# Fitting a minibinder to a helical face of Csm2

This site on Csm2, a CRISPR system Cms protein from Haliscomenobacteraceae, posed a mixed chemical problem. Aromatic rings and small residues lay among lysines, arginines and glutamates, so a partner had to cover nonpolar surface without stranding charges away from water. Every structure and binding outcome here was computed, and none was measured.

Target sequence: MKPEDLNFDTIQAQELNQLAKDSASTFVQKDRLKTHQLRNVFSAIEKMRTLYKQAQRERDEAKKAKKMEDLKMQLIFLKPKIAYAAGRQRSVRYNFFPLVEAAVDAVDNAKDEDGAYQKFFALMESVVGYHKFFEAGK

Starting binder, 94 residues: MSDLSDDFLDKLFDSDLFTFFKEILSEILKDFFDDDDDDDDEGKFWLMKALQYMFEALYKYFKNKGYDDDDFPEFLELLLEFVDEALKEYKSKH

A model of the two together, with the target as the first chain:
Amino acid sequence: MKPEDLNFDTIQAQELNQLAKDSASTFVQKDRLKTHQLRNVFSAIEKMRTLYKQAQRERDEAKKAKKMEDLKMQLIFLKPKIAYAAGRQRSVRYNFFPLVEAAVDAVDNAKDEDGAYQKFFALMESVVGYHKFFEAGK
Amino acid sequence: MSDLSDDFLDKLFDSDLFTFFKEILSEILKDFFDDDDDDDDEGKFWLMKALQYMFEALYKYFKNKGYDDDDFPEFLELLLEFVDEALKEYKSKH
């Protein structure tokens, strides 16, 4: 599956996991992408995940809507962050950047916003896990 | 005009967006002022793409705060003033 075909309204858990595994294998084996090169991007994603969990527990509709709007702004900020990382590091340019770009767009285009964020975070968490696995096996 | 600049500037300077914008711009300026170098034209393309995405993000942030398109040129003028101040500070230290 190519990143540009990613659709969070239709992708199944098995496909999502396989995409993460294949992507992380490529990042390590082909691009030589190292964990420290991803730090700023994944730190931003983890902050988004915390904010999403806080929004889901929020009982006040106005406070929940505020948190979800802040989350959407942080999603938008991922594109300049990943492009900036690609400007500094060749290993980010060819496969990791397109995956993150496609994942951001897939959330933005999804009809089921909550489901899309859940799949976005599952994808990114799986990428980190598989990246560590493949990097340790080098 | 002046109302936009005073209140908006205070909120903008405290935002993570502005901090990240300054970081990107600083790296672009550093690349242009480092004479030696580097043949990484592809890296410069990616830095310009990051700047393009940053202006798109700033525009969306601006609209999210309730300002309309008629106020956007003033927002850009204020942002360029901050860029100019950053450039003056950089040159005075180097």

The binder met the target with its second and third helices. Each step made replacements in the running best and was compared with it.

## Step 1: E42N/A50K/Y53I

Swapping in E42N/A50K/Y53I gave a much weaker predicted binder, with no reliable placement on the target. Binder Glu42 had formed a salt bridge with target Arg93, Ala50 had sat against target Ala83 and Tyr84, and Tyr53 had hydrogen-bonded to target Glu101. Lost polar partners or crowding by lysine could explain the result. The starting design was retained.

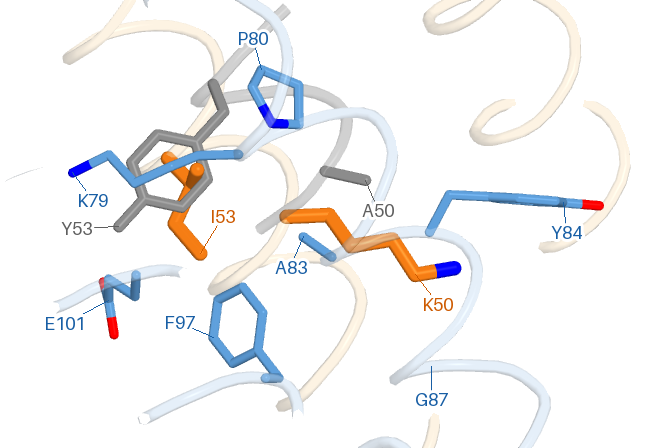
Y53I and A50K near target Pro80, Ala83, Tyr84 and Glu101, with old side chains gray, new ones orange and target residues blue. Dashes in these pictures mark polar contacts in a single prediction; the text goes by what most predictions agree on, which may be fewer bonds.

## Step 2: L47F

With L47F, the binder was predicted to hold the target more firmly. Leucine on the binder's third helix had touched target Tyr84 and Gly87; phenylalanine kept both and reached Arg88. Glycine leaves the backbone exposed, and a broad ring probably covered that shallow patch better. This became the running best.

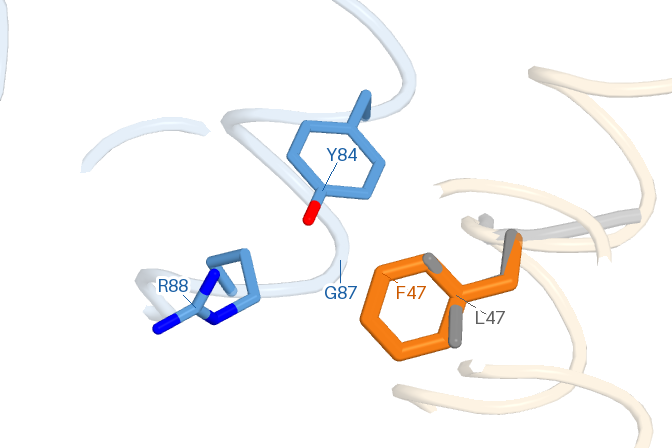
L47F beside target Tyr84, Gly87 and Arg88.

## Step 3: A57R

For the binder carrying A57R, modelled association was strongly disfavored relative to the running best. Binder Ala57 had faced target Ile76 and Phe77, nonpolar neighbors that probably could not compensate for burying a charge. No dependable complex emerged, and alanine stayed.

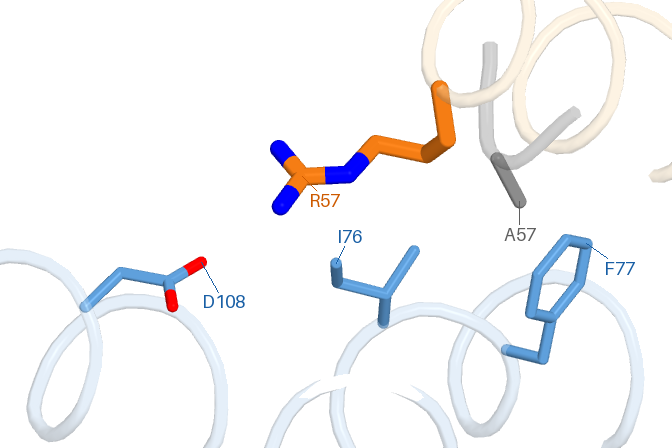
A57R with target Ile76, Phe77 and Asp108.

## Step 4: W46L

W46L yielded a binder expected to grip about as firmly as the running best. Like tryptophan, leucine touched target Ala86, Gly87, Arg93 and Phe97, suggesting that this patch did not require the large indole ring. Other contacts shifted, and the replacement was not kept.

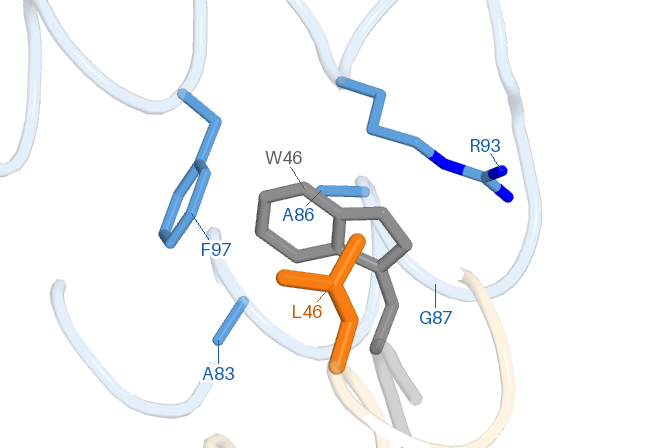
W46L among target Ala86, Gly87, Arg93 and Phe97.

## Step 5: F20R/E23P/A57M

After F20R/E23P/A57M, the binder ended up far weaker in the prediction and was discarded. Binder Phe20 had lain against target Pro80, Lys81 and Tyr84, Glu23 against target Tyr84, and Ala57 against target Ile76 and Phe77. Arginine brought charge to a ring's position, and proline can disrupt a helix, but without a trustworthy structure the cause remained open.

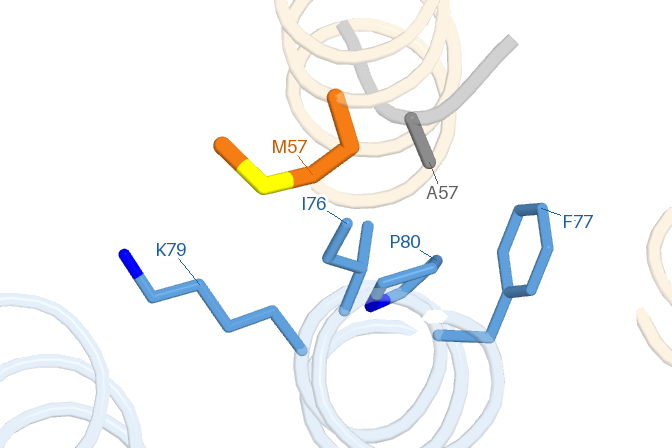
A57M near target Ile76, Phe77, Lys79 and Pro80.

## Step 6: A50Y/Y53W/A57L

With A50Y/Y53W/A57L, the computed hold was much less firm, and the binder could not be placed convincingly. All three replacements enlarged side chains facing the target stretch from Ile76 to Tyr84. Crowding was plausible, especially where binder Ala50 had met target Ala83 and Tyr84. The set was dropped.

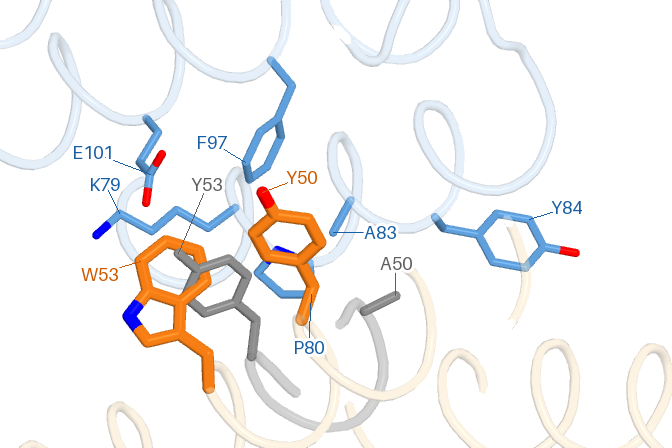
Y53W and A50Y with target Pro80, Ala83, Tyr84 and Phe97.

## Step 7: E42D/K49I/M54E

For E42D/K49I/M54E, predicted association was heavily disfavored, and the running best stood. Binder Glu42 had paired with target Arg90 and Arg93, Lys49 had touched target Phe97, and Met54 had covered target Phe77 and Pro80. A carboxylate on that last, nonpolar patch may have been costly, as may aspartate's shorter reach. No credible complex was available to distinguish these ideas.

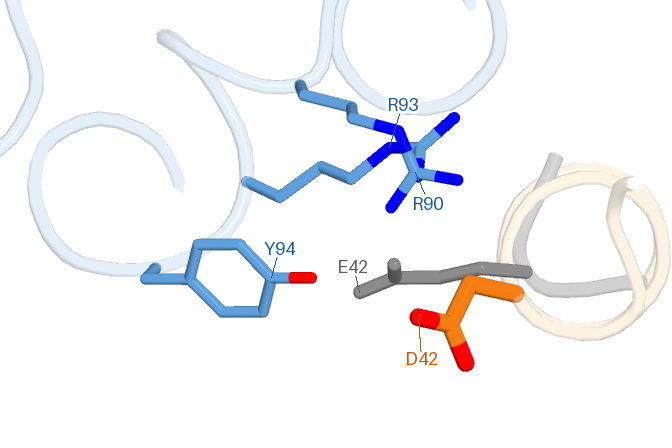
E42D near target Arg90, Arg93 and Tyr94.

## Step 8: D31S/W46F/A57L

D31S/W46F/A57L produced a firmer predicted grip and became the running best. Binder Phe46 retained target Ala86, Arg93 and Phe97, while Leu57 offered target Ile76 and Phe77 more hydrocarbon than alanine had. Binder position 31 made no lasting contact before or after. Better nonpolar fit was a reasonable inference, though no single replacement could be credited.

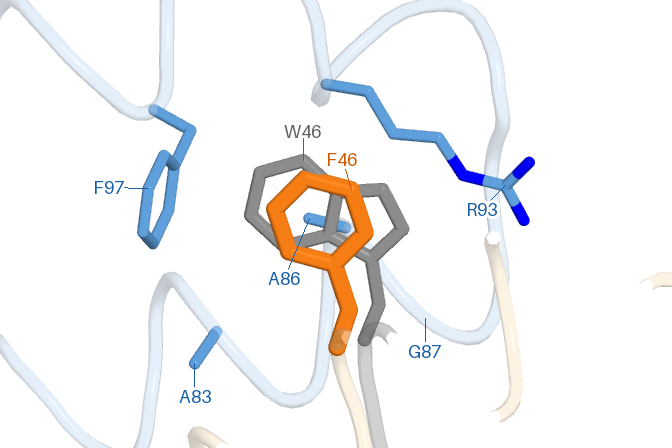
W46F beside target Ala86, Gly87, Arg93 and Phe97.

## Step 9: I24L/I28T/G43S

Swapping in I24L/I28T/G43S made a stronger predicted binder, and all three were carried forward. Binder Leu24 settled against target Tyr84, which isoleucine had only grazed. Binder Ser43 hydrogen-bonded to the backbone of target Gly87, where glycine had offered little contact, and binder Thr28 stayed off the interface. Either new interaction could have helped.

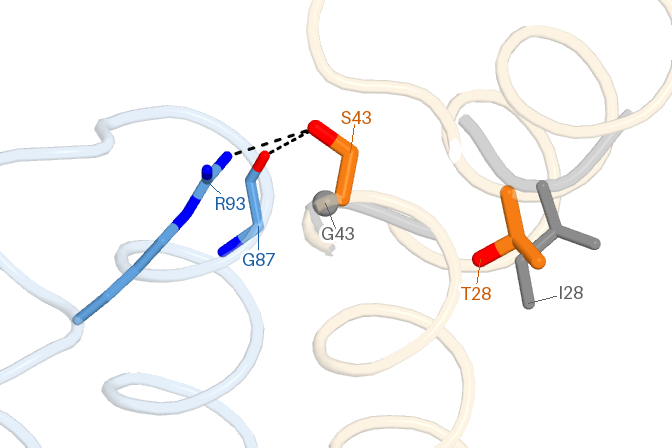
G43S and I28T, with target Gly87 and Arg93.

## Step 10: E27D/D39G/Y53W

With E27D/D39G/Y53W, the modelled binder held on about as firmly, and the set was not adopted. Binder Trp53 added target Ala83 and Phe97 but lost tyrosine's hydrogen bond to Glu101. Binder Asp27 took over from Glu23 in hydrogen-bonding to target Tyr84, while Gly39 had no steady partner. Gains and losses may have cancelled. With Y53W and A57L each now tolerated in other settings, A50Y became the likeliest source of trouble in step 6.

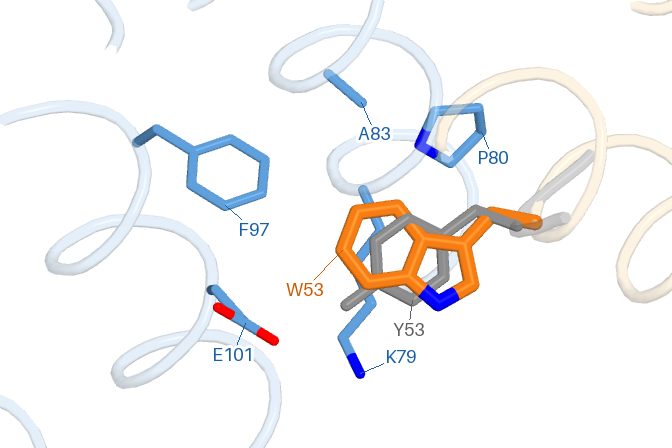
Y53W among target Lys79, Pro80, Ala83, Phe97 and Glu101.

## Step 11: E27W/E42G/F47Q

For the binder carrying E27W/E42G/F47Q, computed association was disfavored, so the running best remained. Binder Gly42 lost the salt bridge to target Arg93 and the hydrogen bond to Tyr94, and binder Gln47 let go of target Tyr84, Gly87 and Arg88. Binder Trp27 reached that same patch, apparently without making up the loss.

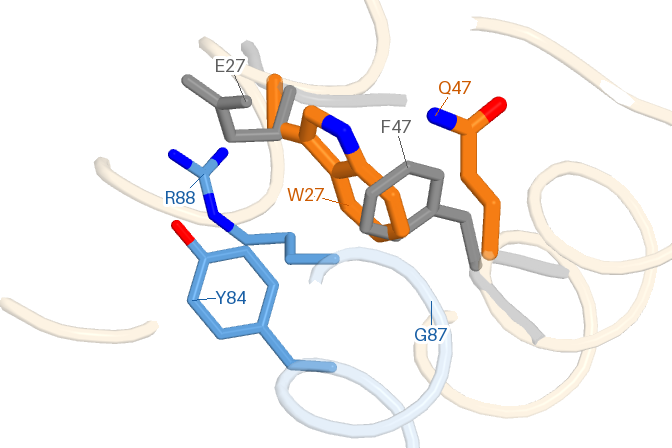
E27W and F47Q near target Tyr84, Gly87 and Arg88.

## Step 12: K11E/S26A/F55Y

K11E/S26A/F55Y yielded a binder predicted to grip more firmly, and it became the running best. None of these positions touched the target consistently, before or after, so the contacts did not explain the gain.

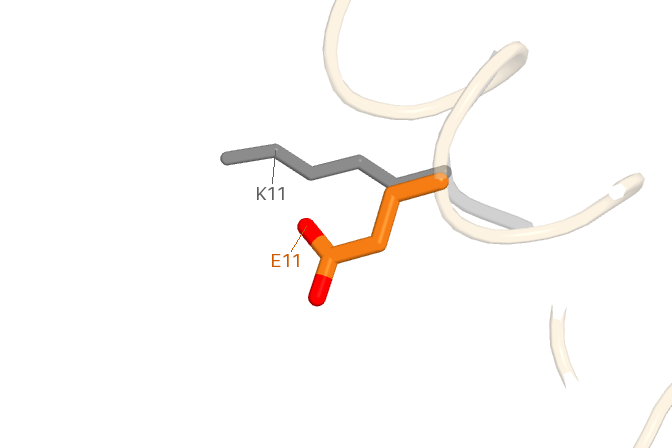
K11E, with no target residue near enough to draw.

## Step 13: F20D/E27D/Y67F

Introducing F20D/E27D/Y67F left a weaker predicted binder, which was set aside. Binder Phe20 had spanned target Phe77, Pro80, Lys81 and Tyr84, whereas aspartate retained only Phe77. Binder Asp27 still met target Tyr84, and loop position 67 stayed clear of the target. The missing ring was the natural suspect, though this step did not isolate it.

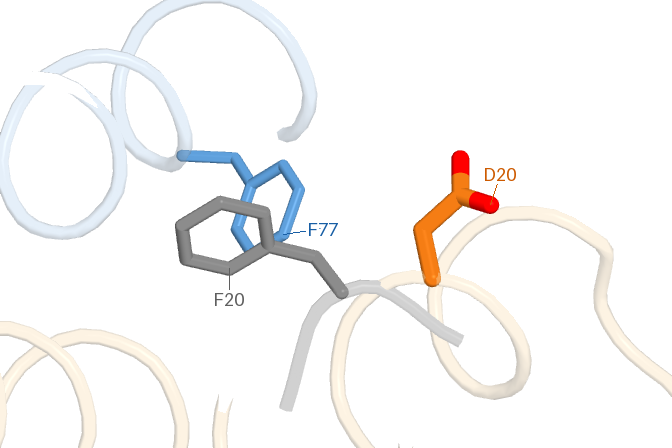
F20D near target Phe77, with the old binder overlaid on the new pose.

## Step 14: D3K/K60L/K88E

With D3K/K60L/K88E, the expected hold was about equally firm. Binder Leu60 kept target Met73 but lost Ile76, while binder Asn64 gained a hydrogen bond to target Glu69. Leucine may have partly substituted for lysine's hydrocarbon stem. The two charge reversals lay outside the interface, and none of the replacements was retained.

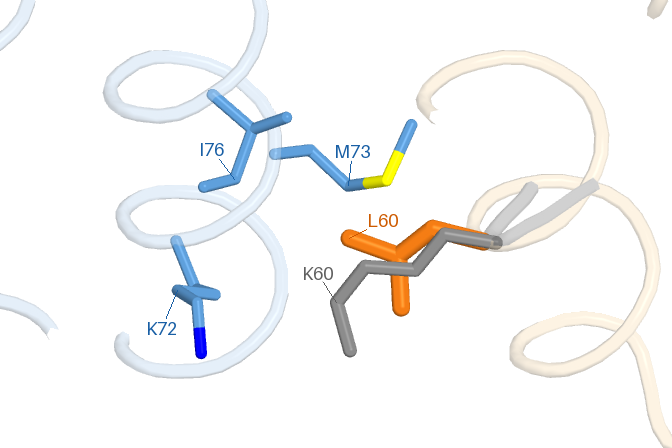
K60L beside target Lys72, Met73 and Ile76.

## Step 15: F20D

For F20D alone, predicted association was disfavored relative to the running best. Binder position 20 again lost target Pro80, Lys81 and Tyr84, and binder Glu23 lost its hydrogen bond to Tyr84. New contacts from binder Leu17 and Phe21 to target Phe77 did not compensate. A short, charged side chain apparently could not replace the ring's coverage, so phenylalanine stayed.

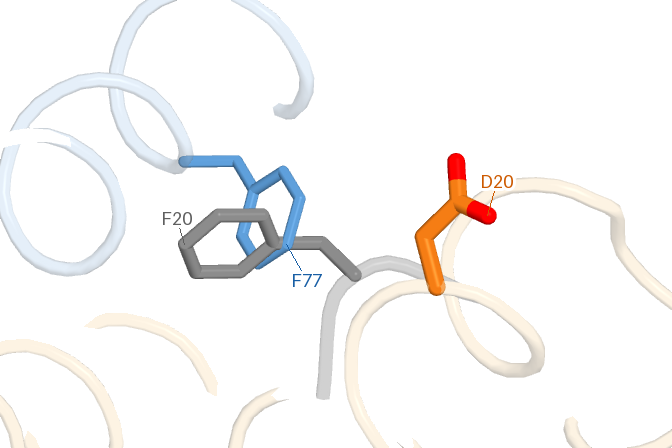
F20D and target Phe77, with the old binder superimposed on the new pose.

## Step 16: F20D/K60L/F62M

F20D/K60L/F62M gave a looser modelled grip than the running best and was not kept. Binder Asp20 touched only target Phe77, Leu60 touched only target Met73, and Met62 made no regular contact. F20D had been enough to cause a decline alone and probably drove this one.

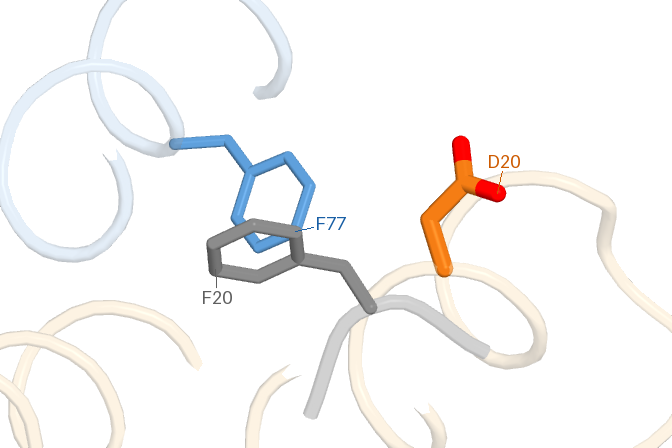
F20D beside target Phe77, with the old binder aligned to the new pose.

## The resulting design

The best design overall came from step 12 and was predicted to bind far better than the start. It combined L47F, D31S/W46F/A57L, I24L/I28T/G43S and K11E/S26A/F55Y.

Final sequence: MSDLSDDFLDELFDSDLFTFFKELLAETLKSFFDDDDDDDDESKFFFMKALQYMYELLYKYFKNKGYDDDDFPEFLELLLEFVDEALKEYKSKH

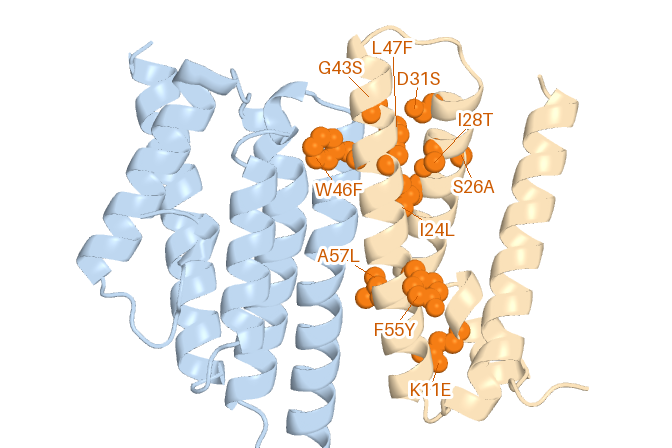
The final complex, with the target pale blue, the binder pale orange and side chains that differ from the start as orange spheres.

## What this target wants from a binder

The predictions favored nonpolar coverage of the target from Met73 to Gly87. Phenylalanines at binder positions 20 and 47, both against target Tyr84, had the clearest support from single replacements. Binder position 46 accepted tryptophan, leucine or phenylalanine, while Leu24 and Leu57 arrived in favorable combinations. A small Ala50 and a nonpolar Met54 also seemed preferred, although those binder positions were changed only in groups.

Around this core, the favored design paired binder Glu42 with target Arg93 and Tyr94, binder Asp39 with target Arg90, binder Ser43 with target Arg93 and the Gly87 backbone, and binder Tyr53 with target Glu101. The individual worth of these polar links was not isolated.

The predictions argued against aspartate at binder position 20 and arginine at 57. More tentatively, they discouraged bulk at 50, charge at 54, proline within the second helix, and giving up Glu42 or the ring at 47.